A lone tryptophan stands out in the largely helical binding site of this target, a MarR family protein. Every structure and binding outcome here is a computational estimate, and none has been measured.

Target sequence: MGKLGFYYESYGIPRIGGRILGYILLCDSPISAERISSALSISRASVSTNLRLLMNYGFIEKKMVQQGRNDFYVMAKSAWENALTTRINGFRSLMNILETDFLSTNNSSMNEMREWCQLMYSIHEKARNEWKKRR

Starting design, a three-helix minibinder of 78 residues: SEKDAREFMYMFAPLADMLFMLRERGDEEKYERFFRLFERYFEAYMRLVENIDDEEESERLARELRRLQYEMLKIVAE

Computed backbone of the complex, before any changes:
Amino acid sequence: MGKLGFYYESYGIPRIGGRILGYILLCDSPISAERISSALSISRASVSTNLRLLMNYGFIEKKMVQQGRNDFYVMAKSAWENALTTRINGFRSLMNILETDFLSTNNSSMNEMREWCQLMYSIHEKARNEWKKRR
Amino acid sequence: SEKDAREFMYMFAPLADMLFMLRERGDEEKYERFFRLFERYFEAYMRLVENIDDEEESERLARELRRLQYEMLKIVAE
């Protein structure tokens, strides 16, 4: 149980989603949901759901959408910046919850959570700015 | 909405950090309770994505996700 919890914790993405992302990265070319399904032996429904998740994260993009038949997927051009943005937004959301729903809770555990959240927000924002400069 | 779903997705990373913090502290009882809620959060989020076009079901899942967030953070606050 601990290994599975740690595995999900480390990626923040369901296991199947991580397999799909890794496959798209290794292919280095546009790929269809059908091919992902057959190559990884994952149902078409599960592939579709996880592709939507990966697009919401900003890790992948659709190609050839205007043709209207089958969609192809590639790594997003800004995938690394989007990964940083996702974490920045997460720590901002956590800060907001702590300042509203837990404003009056003041113990060592809560203070550590606040400090961690602020540190992570600051570090990831700085990292994203540095990454942007290398473009 | 898709915007609401994105906000729930954003919370995966900070919640995973809190789970890791509990393990590092050796707080096994809190870790196990948090972990079970975190698994339910994953499941509810995946159902939300699958049902995003069903307004009634997506609103029900969004309320469940918000409740799960609160309960997980409450464990840390104990």
């Amino acid at each position: 149980m601990g290994k599975l919890g740690f595995y999900y914790e480390s990626y923040g993405i369901p296991r199947i989603g991580g397999r799909i992302l890794g496959y798209i990265l290794l292919c280095d070319s546009p790929i269809s949901a059908e091919r992902i399904s057959s190559a990884l032996s994952i149902s078409r429904a599960s592939v579709s759901t996880n592709l939507r998740l990966l697009m919401n994260y900003g890790f992948i993009e659709k190609k050839m959408v205007q043709q209207g038949r089958n969609d192809f997927y590639v790594m997003a051009k800004s995938a690394w910046e989007n990964a940083l943005t996702t974490r920045i937004n997460g720590f901002r959301s956590l800060m907001n919850i702590l300042e509203t729903d837990f404003l009056s809770t003041n113990n060592s555990s809560m203070n550590e959570m606040r400090e961690w959240c602020q540190l992570m927000y600051s570090i990831h924002e700085k990292a994203r700015n540095e990454w942007k400069k290398r473009r | 909405s898709e915007k609401d779903a994105r906000e729930f997705m954003y919370m995966f990373a900070p919640l995973a950090d809190m789970l890791f913090m509990l393990r590092e502290r050796g707080d096994e009882e809190k870790y196990e309770r948090f972990f079970r809620l975190f698994e339910r959060y994953f499941e509810a989020y995946m159902r939300l994505v699958e049902n995003i076009d069903d307004e009634e079901e997506s609103e029900r899942l969004a309320r469940e996700l918000r409740r799960l967030q609160y309960e997980m953070l409450k464990i840390v606050a104990e």

Substitutions are always in the binder, and the residues they touch are the target's. Each mutant is built on the running best, compared with it, and kept only if it ranks better.

What happens with p.Ala13Pro and p.Glu50Asp? Ala13, in helix 1, rests against Arg87, while Glu50, in helix 2, grazes Thr49 and Arg52.

Prediction: The mutant ranks worse. Pro13 adds Phe91 and Asp50 forms a salt bridge with Arg52, but the binder shifts, trading away several helix 1 contacts. A proline next to the binder's Pro14 may distort the helix.

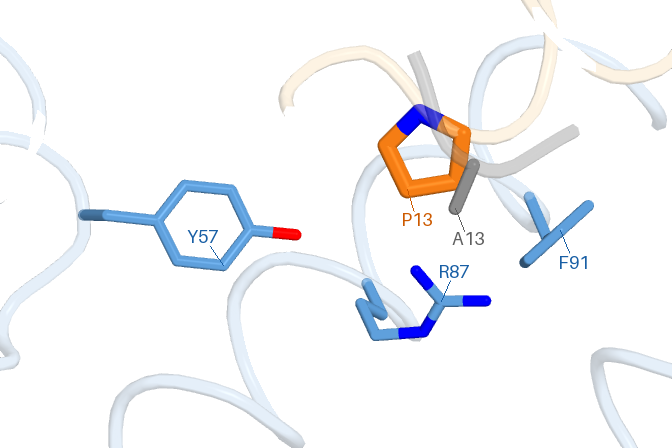
The p.Ala13Pro site, with the old side chain gray, the new one orange, and target Tyr57, Arg87 and Phe91 blue. These views use one predicted model apiece and draw its polar contacts as dashes; only those that persist from model to model count as bonds in the text.

How do p.Phe12Ser and p.Phe42Val fare? These rings, in helices 1 and 2, cover target loop residues Gly12 and Pro14, respectively.

Prediction: The pair is expected to hurt. Ser12 hydrogen-bonds to Tyr57 and the Tyr11 backbone, while Val42 hardly reaches the loop. The new bonds probably cannot repay the lost aromatic packing.

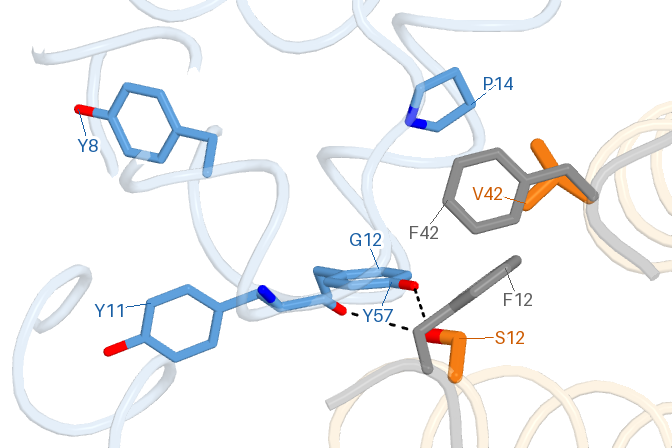
Substitutions p.Phe12Ser and p.Phe42Val near target Tyr11, Gly12, Pro14 and Tyr57.

What about p.Phe12Trp alone, changing the ring over target Gly12?

Prediction: It ranks better and becomes the running best. Trp12 lies across Ser10, Tyr11 and Gly12 and hydrogen-bonds to the Ser10 backbone. An indole likely suits this spot by offering both a broad face and a hydrogen-bond donor.

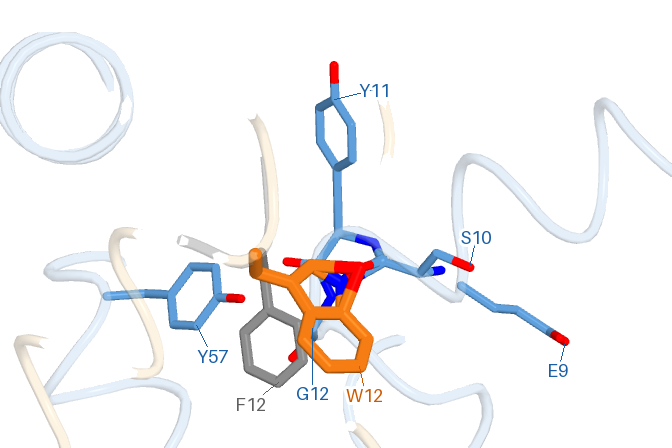
Target Ser10, Tyr11 and Gly12 around p.Phe12Trp.

What follows from p.Tyr10Gln and p.Pro14Met in helix 1? Tyr10 touches Thr86 and hydrogen-bonds to Asn89, and the binder's Pro14 sits against Gly90, Phe91 and Leu94.

Prediction: A large predicted loss follows. The binder cannot be placed reliably, so no contacts explain it. Possibly methionine is too long where the helices approach at target Gly90.

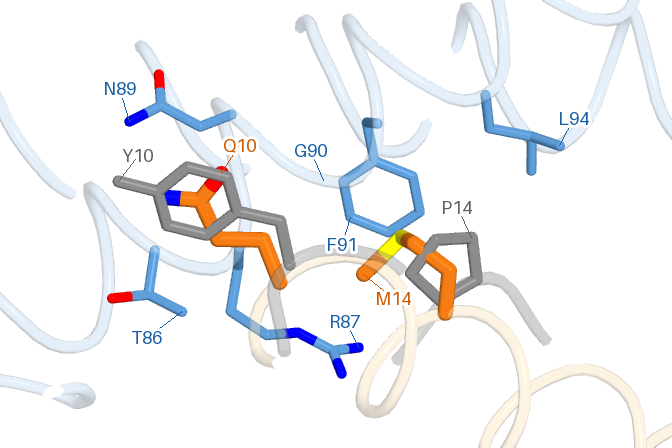
Substitutions p.Tyr10Gln and p.Pro14Met near target Thr86, Asn89, Gly90 and Leu94.

Do p.Arg6Lys and p.Arg25His change anything? In helix 1, Arg6 brushes Asn56, while Arg25 hydrogen-bonds to Ser108 and Ser109 and pairs with the charge of Glu112.

Prediction: The ranking is about level. Lys6 still brushes Asn56, and His25 touches Ser109 and hydrogen-bonds to Glu112, which may stand in for the salt bridge.

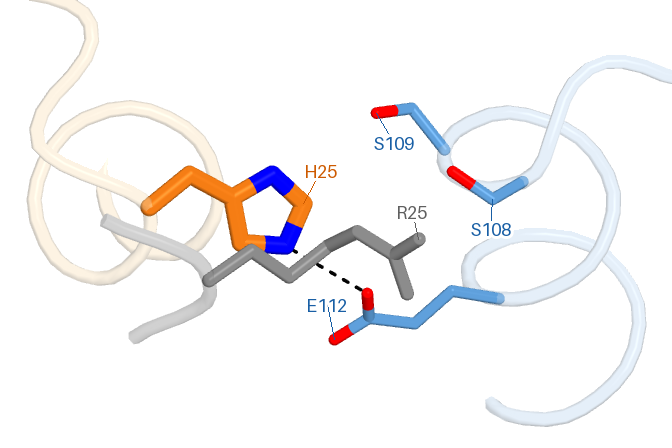
Target Ser108, Ser109 and Glu112 around p.Arg25His.

Where do p.Tyr10Leu and p.Ala13Ser lead? Tyr10 lies on Thr86 and Asn89, and Ala13 now only skims Arg87.

Prediction: This mutant is predicted to bind more weakly. Ser13 hydrogen-bonds to Arg87, while Leu10 keeps the packing but loses the bond to Asn89. That loss, or serine's low helix propensity, could be responsible.

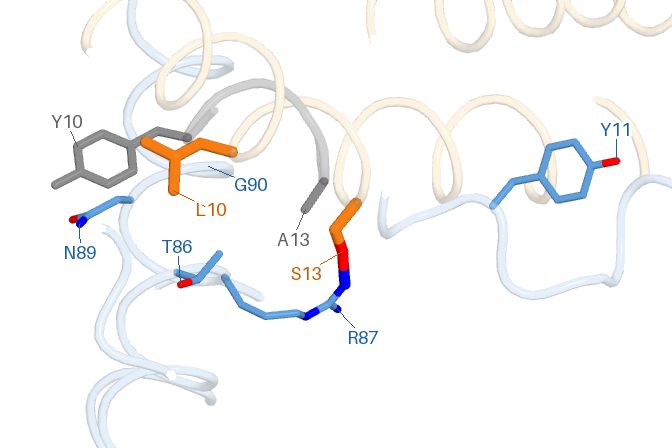
Substitutions p.Tyr10Leu and p.Ala13Ser near target Thr86, Arg87 and Asn89.

What comes of p.Ile52Gln and p.Gln69Leu? Ile52, in a loop, grazes target Arg52, and Gln69, in helix 3, has no consistent partner.

Prediction: They bring a predicted gain, and both are kept. Gln52 lightly touches Arg52 and Asn56, Leu69 just reaches Ile97, and the binder's Val49 backbone gains a hydrogen bond to Arg52. Such light contacts explain little, though each side chain may better match the polarity of its surroundings.

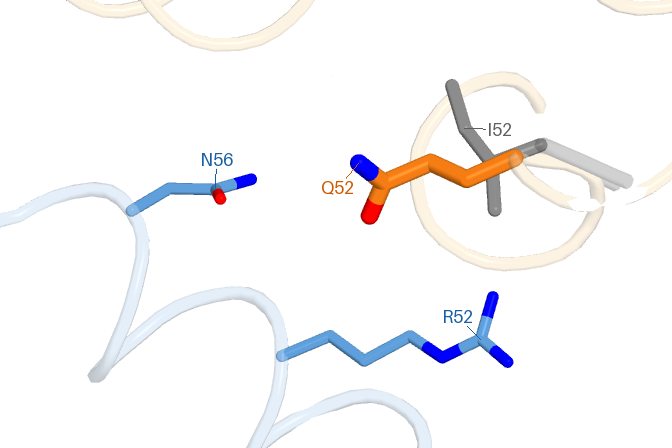
Target Arg52 and Asn56 beside p.Ile52Gln.

How about p.Tyr10Glu with p.Ala13Ile? Tyr10 still meets Thr86 and Asn89, and Ala13 skims Arg87.

Prediction: Little change is expected. Glu10 preserves the packing and the Asn89 hydrogen bond, while Ile13 presses on Arg87 and Phe91. Both may be neutral, or their effects may cancel.

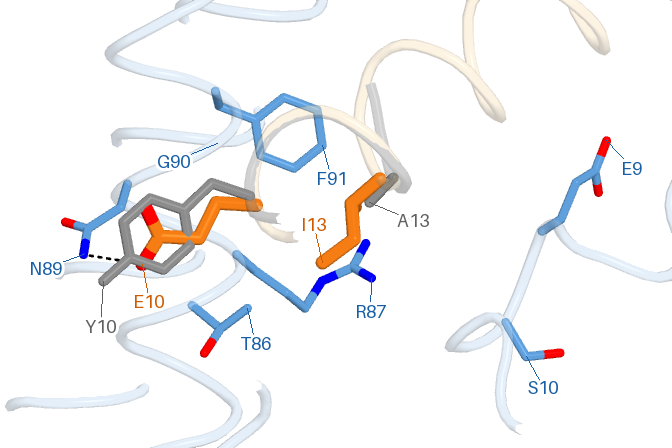
Substitutions p.Tyr10Glu and p.Ala13Ile near target Thr86, Arg87, Asn89 and Phe91.

What do p.Phe42Lys and p.Glu50Ala do in helix 2? Phe42 leans on target Tyr7 and Pro14, and Glu50 on Thr49.

Prediction: The mutant is more likely to bind, by the model, and becomes the running best. Lys42 has no stable partner and Ala50 only grazes Thr49 and Arg52, so the contacts leave this gain unexplained.

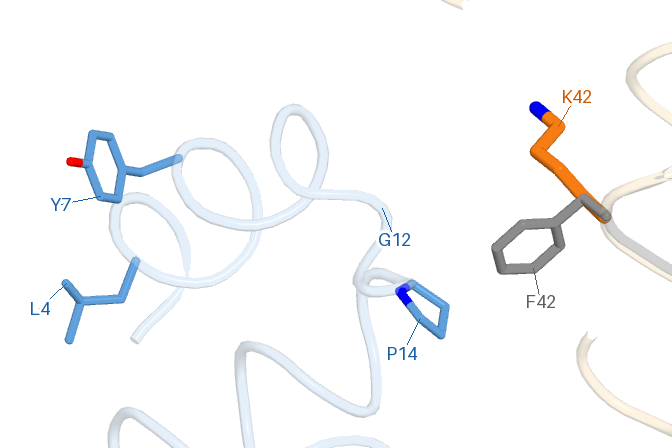
Target Tyr7, Gly12 and Pro14 around p.Phe42Lys.

Which way do p.Arg6Tyr and p.Pro14Phe move the design? Arg6 brushes Asn56, and the binder's Pro14 faces Gly90, Phe91 and Leu94.

Prediction: It ranks worse. Tyr6 settles on Asn56, and Phe14 reaches Met113, Trp116 and Cys117 but leaves Gly90. The binder's Tyr10 loses its bond to Asn89, suggesting that the bulky Phe14 nudges helix 1 out of place.

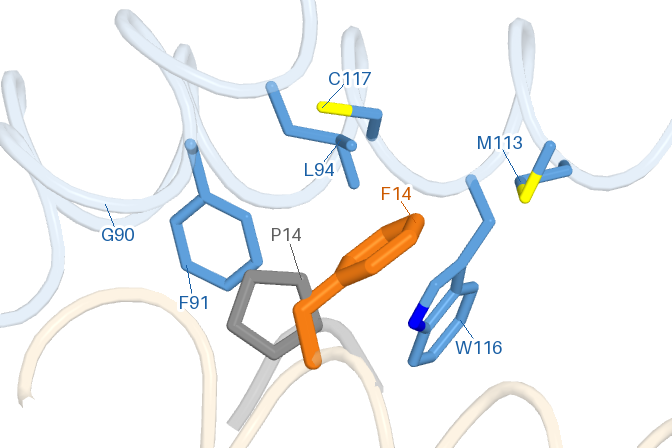
Target Gly90, Phe91, Leu94 and Trp116 around p.Pro14Phe.

Does p.Asp53Glu matter? This loop aspartate makes a salt bridge with target Arg52.

Prediction: The ranking hardly moves. Glu53 keeps the bridge, so the loop apparently accommodates either length of acid.

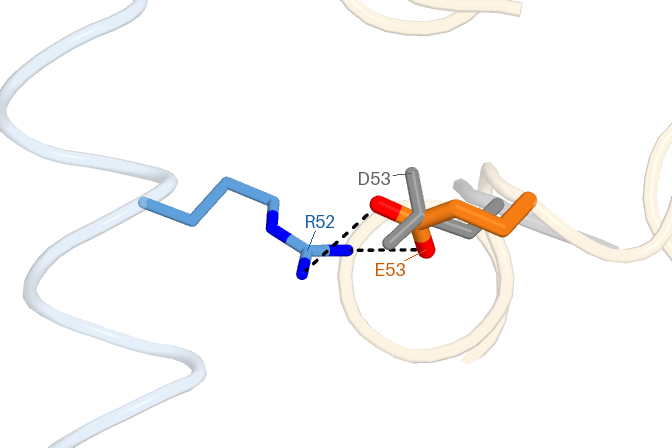
Target Arg52 beside p.Asp53Glu.

What results from p.Met9Gly and p.Ala13Ile? In helix 1, Met9 lies against Asn56 and Tyr57, while Ala13 skims Ser10 and Arg87.

Prediction: The pair is expected to help, and both join the running best. The Gly9 backbone hydrogen-bonds to Tyr57, and Ile13 nestles among Tyr11, Gly12, Thr86, Arg87 and Phe91. Ile13 brought no net gain alongside Glu10, so it may depend on its neighbours, with glycine perhaps letting the helix sit closer.

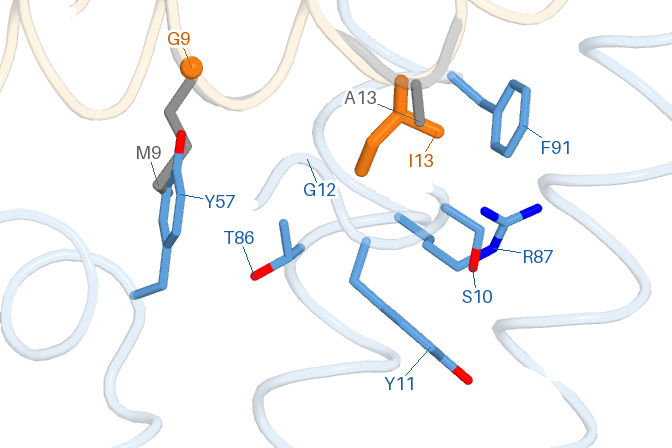
Substitutions p.Met9Gly and p.Ala13Ile near target Tyr11, Tyr57, Arg87 and Phe91.

How do p.Glu2Leu and p.Met11Val compare? In helix 1, Glu2 touches Asn56, and Met11 rests on Ser93 and Leu94.

Prediction: They rank about even with the running best. Leu2 retains Asn56, while Val11 only grazes Gly90 and Leu94. Methionine's packing may be dispensable, or offset by the binder's Leu73 reaching Leu98.

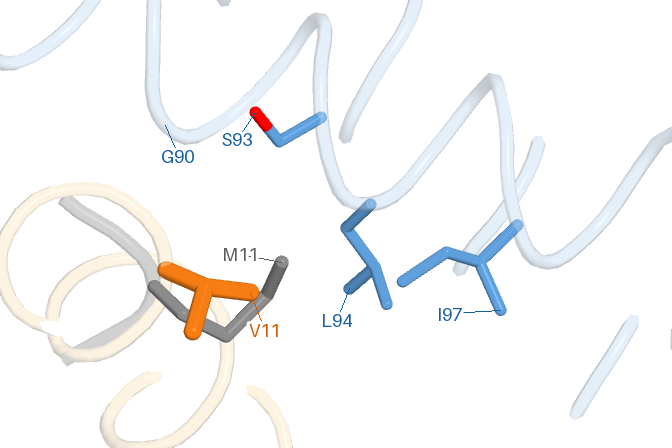
Target Gly90, Ser93 and Leu94 around p.Met11Val.

And p.Glu2Arg with p.Ile13Thr? Glu2 meets Asn56, and Ile13 spans the space from Tyr11 to Phe91.

Prediction: Modelled binding is essentially unchanged. Arg2 hydrogen-bonds to Asn56, and Thr13 keeps only Phe91. The new bond may compensate, or a smaller branched side chain may suffice.

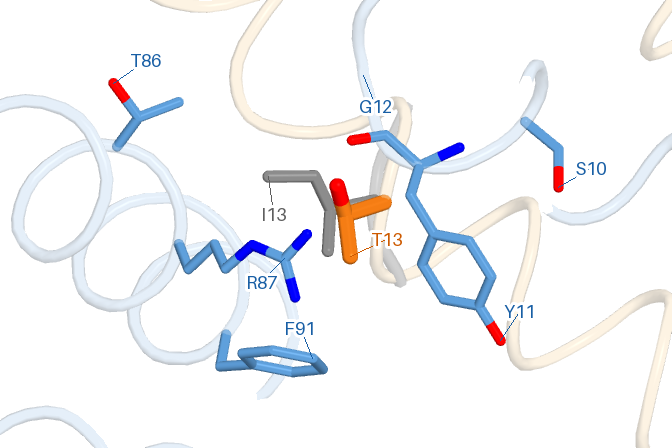
Target Tyr11, Arg87 and Phe91 around p.Ile13Thr.

What is the effect of p.Asp17Leu and p.Met21Phe in helix 1? Asp17 hydrogen-bonds to the site's tryptophan, Trp116, and Met21 lies along Ser109, Glu112 and Met113.

Prediction: The mutant is predicted to bind far more weakly. Leu17 touches Phe91 and Trp116 without the hydrogen bond, Phe21 keeps only Glu112, and the binder's Ile13 and Pro14 lose some packing. Removing the indole's polar partner and replacing a flexible chain with a rigid ring may both contribute.

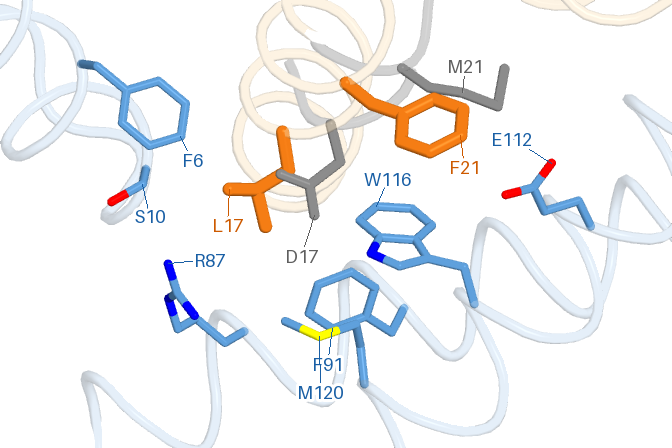
Substitutions p.Asp17Leu and p.Met21Phe near target Phe91, Glu112 and Trp116.

What of p.Arg25Lys and p.Ala50Val? Arg25 engages Ser108, Ser109 and Glu112, while Ala50 touches Thr49 and bonds through its backbone to Arg52.

Prediction: Binding is less likely, by the model. Lys25 keeps the salt bridge but not the serine hydrogen bonds, and Val50 loses the Arg52 bond. Since histidine gave up those serine bonds without evident cost, valine, a poorer helix former, may be the larger problem.

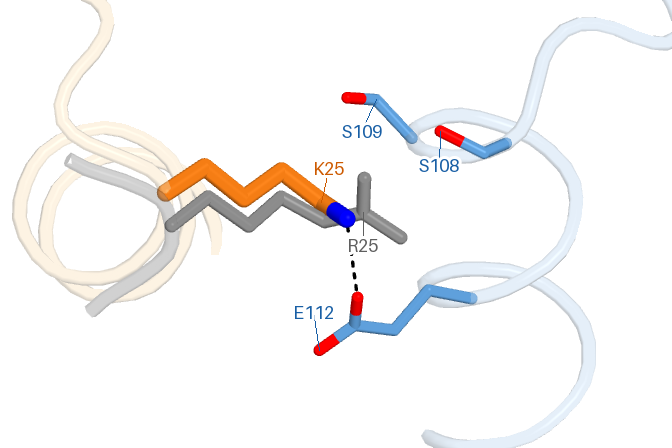
Target Ser108, Ser109 and Glu112 around p.Arg25Lys.

How does the design respond to p.Pro14Arg and p.Ala77Leu? Its Pro14 contacts Gly90, Phe91 and Leu94, and Ala77, in helix 3, meets Phe102, Thr105 and Asn107.

Prediction: The result is a predicted loss. Leu77 trades Thr105 for Ser109, Met110 and Met113. Arg14 bonds to the Arg87 backbone but brings two positive charges together, a plausible penalty.

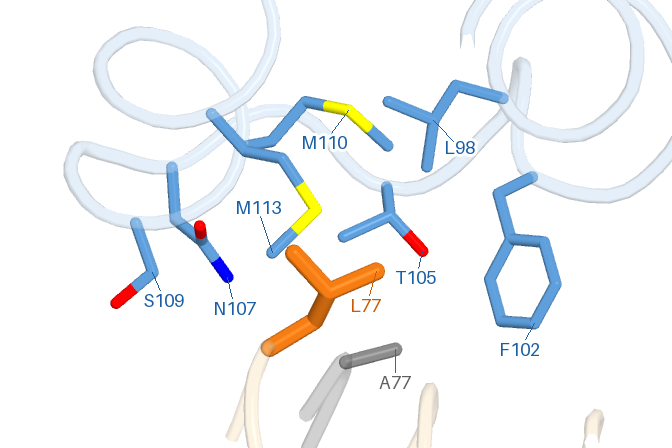
Target Phe102, Asn107, Met110 and Met113 around p.Ala77Leu.

Where do p.Glu2Ile and p.Arg25Tyr land? Glu2 touches Asn56, and Arg25 holds Ser108, Ser109 and Glu112.

Prediction: They rank much the same as the running best. Ile2 scarcely reaches Asn56, while Tyr25 rests against Glu112 and hydrogen-bonds to it. As with histidine, a neutral donor seems adequate.

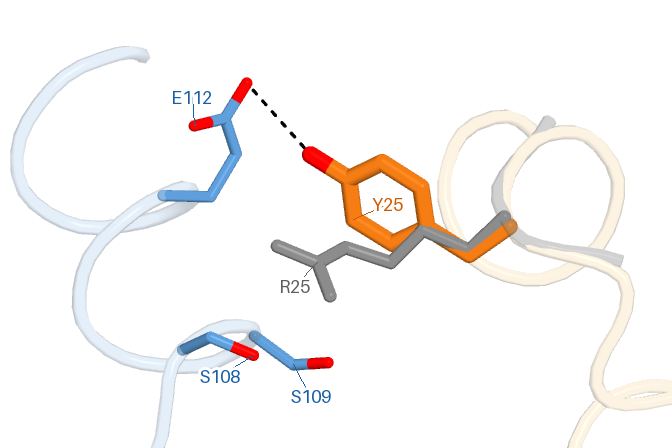
Target Ser108, Ser109 and Glu112 around p.Arg25Tyr.

The overall best carries p.Met9Gly, p.Phe12Trp, p.Ala13Ile, p.Phe42Lys, p.Glu50Ala, p.Ile52Gln and p.Gln69Leu. It ranks far better than the start, and its interface is predicted with confidence.

Final sequence: SEKDAREFGYMWIPLADMLFMLRERGDEEKYERFFRLFERYKEAYMRLVANQDDEEESERLARELRRLLYEMLKIVAE

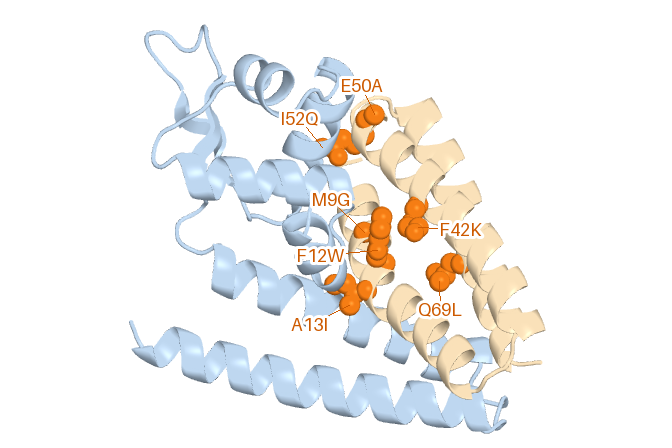
The final complex, with the target pale blue, the binder pale orange, and side chains that differ from the start as orange spheres.

What, then, does this target want? The predictions favor an interface carried by binder helix 1. Tryptophan at position 12, beside the target's Gly12 loop, is the only gain traced to a single substitution, while glycine at 9 and isoleucine at 13 are favored as a pair. They also favor keeping a hydrogen-bond partner for target Asn89 at 10, compact proline at 14, aspartate at 17 facing target Trp116, flexible methionine at 21, and a donor to target Glu112 at 25.

On the flanks, the favored binder offers target Arg52 an acid at 53 and backbone hydrogen bonds from 49 and 50, while its Tyr70, Leu73 and Ala77 cover target Phe102. The predictions discourage long or bulky side chains at 14, serine at 12, proline or serine at 13, and leucine at 17 with phenylalanine at 21, although each was tried only in a double mutant. Extra contacts alone do not ensure a predicted gain, especially when they disturb how helix 1 sits.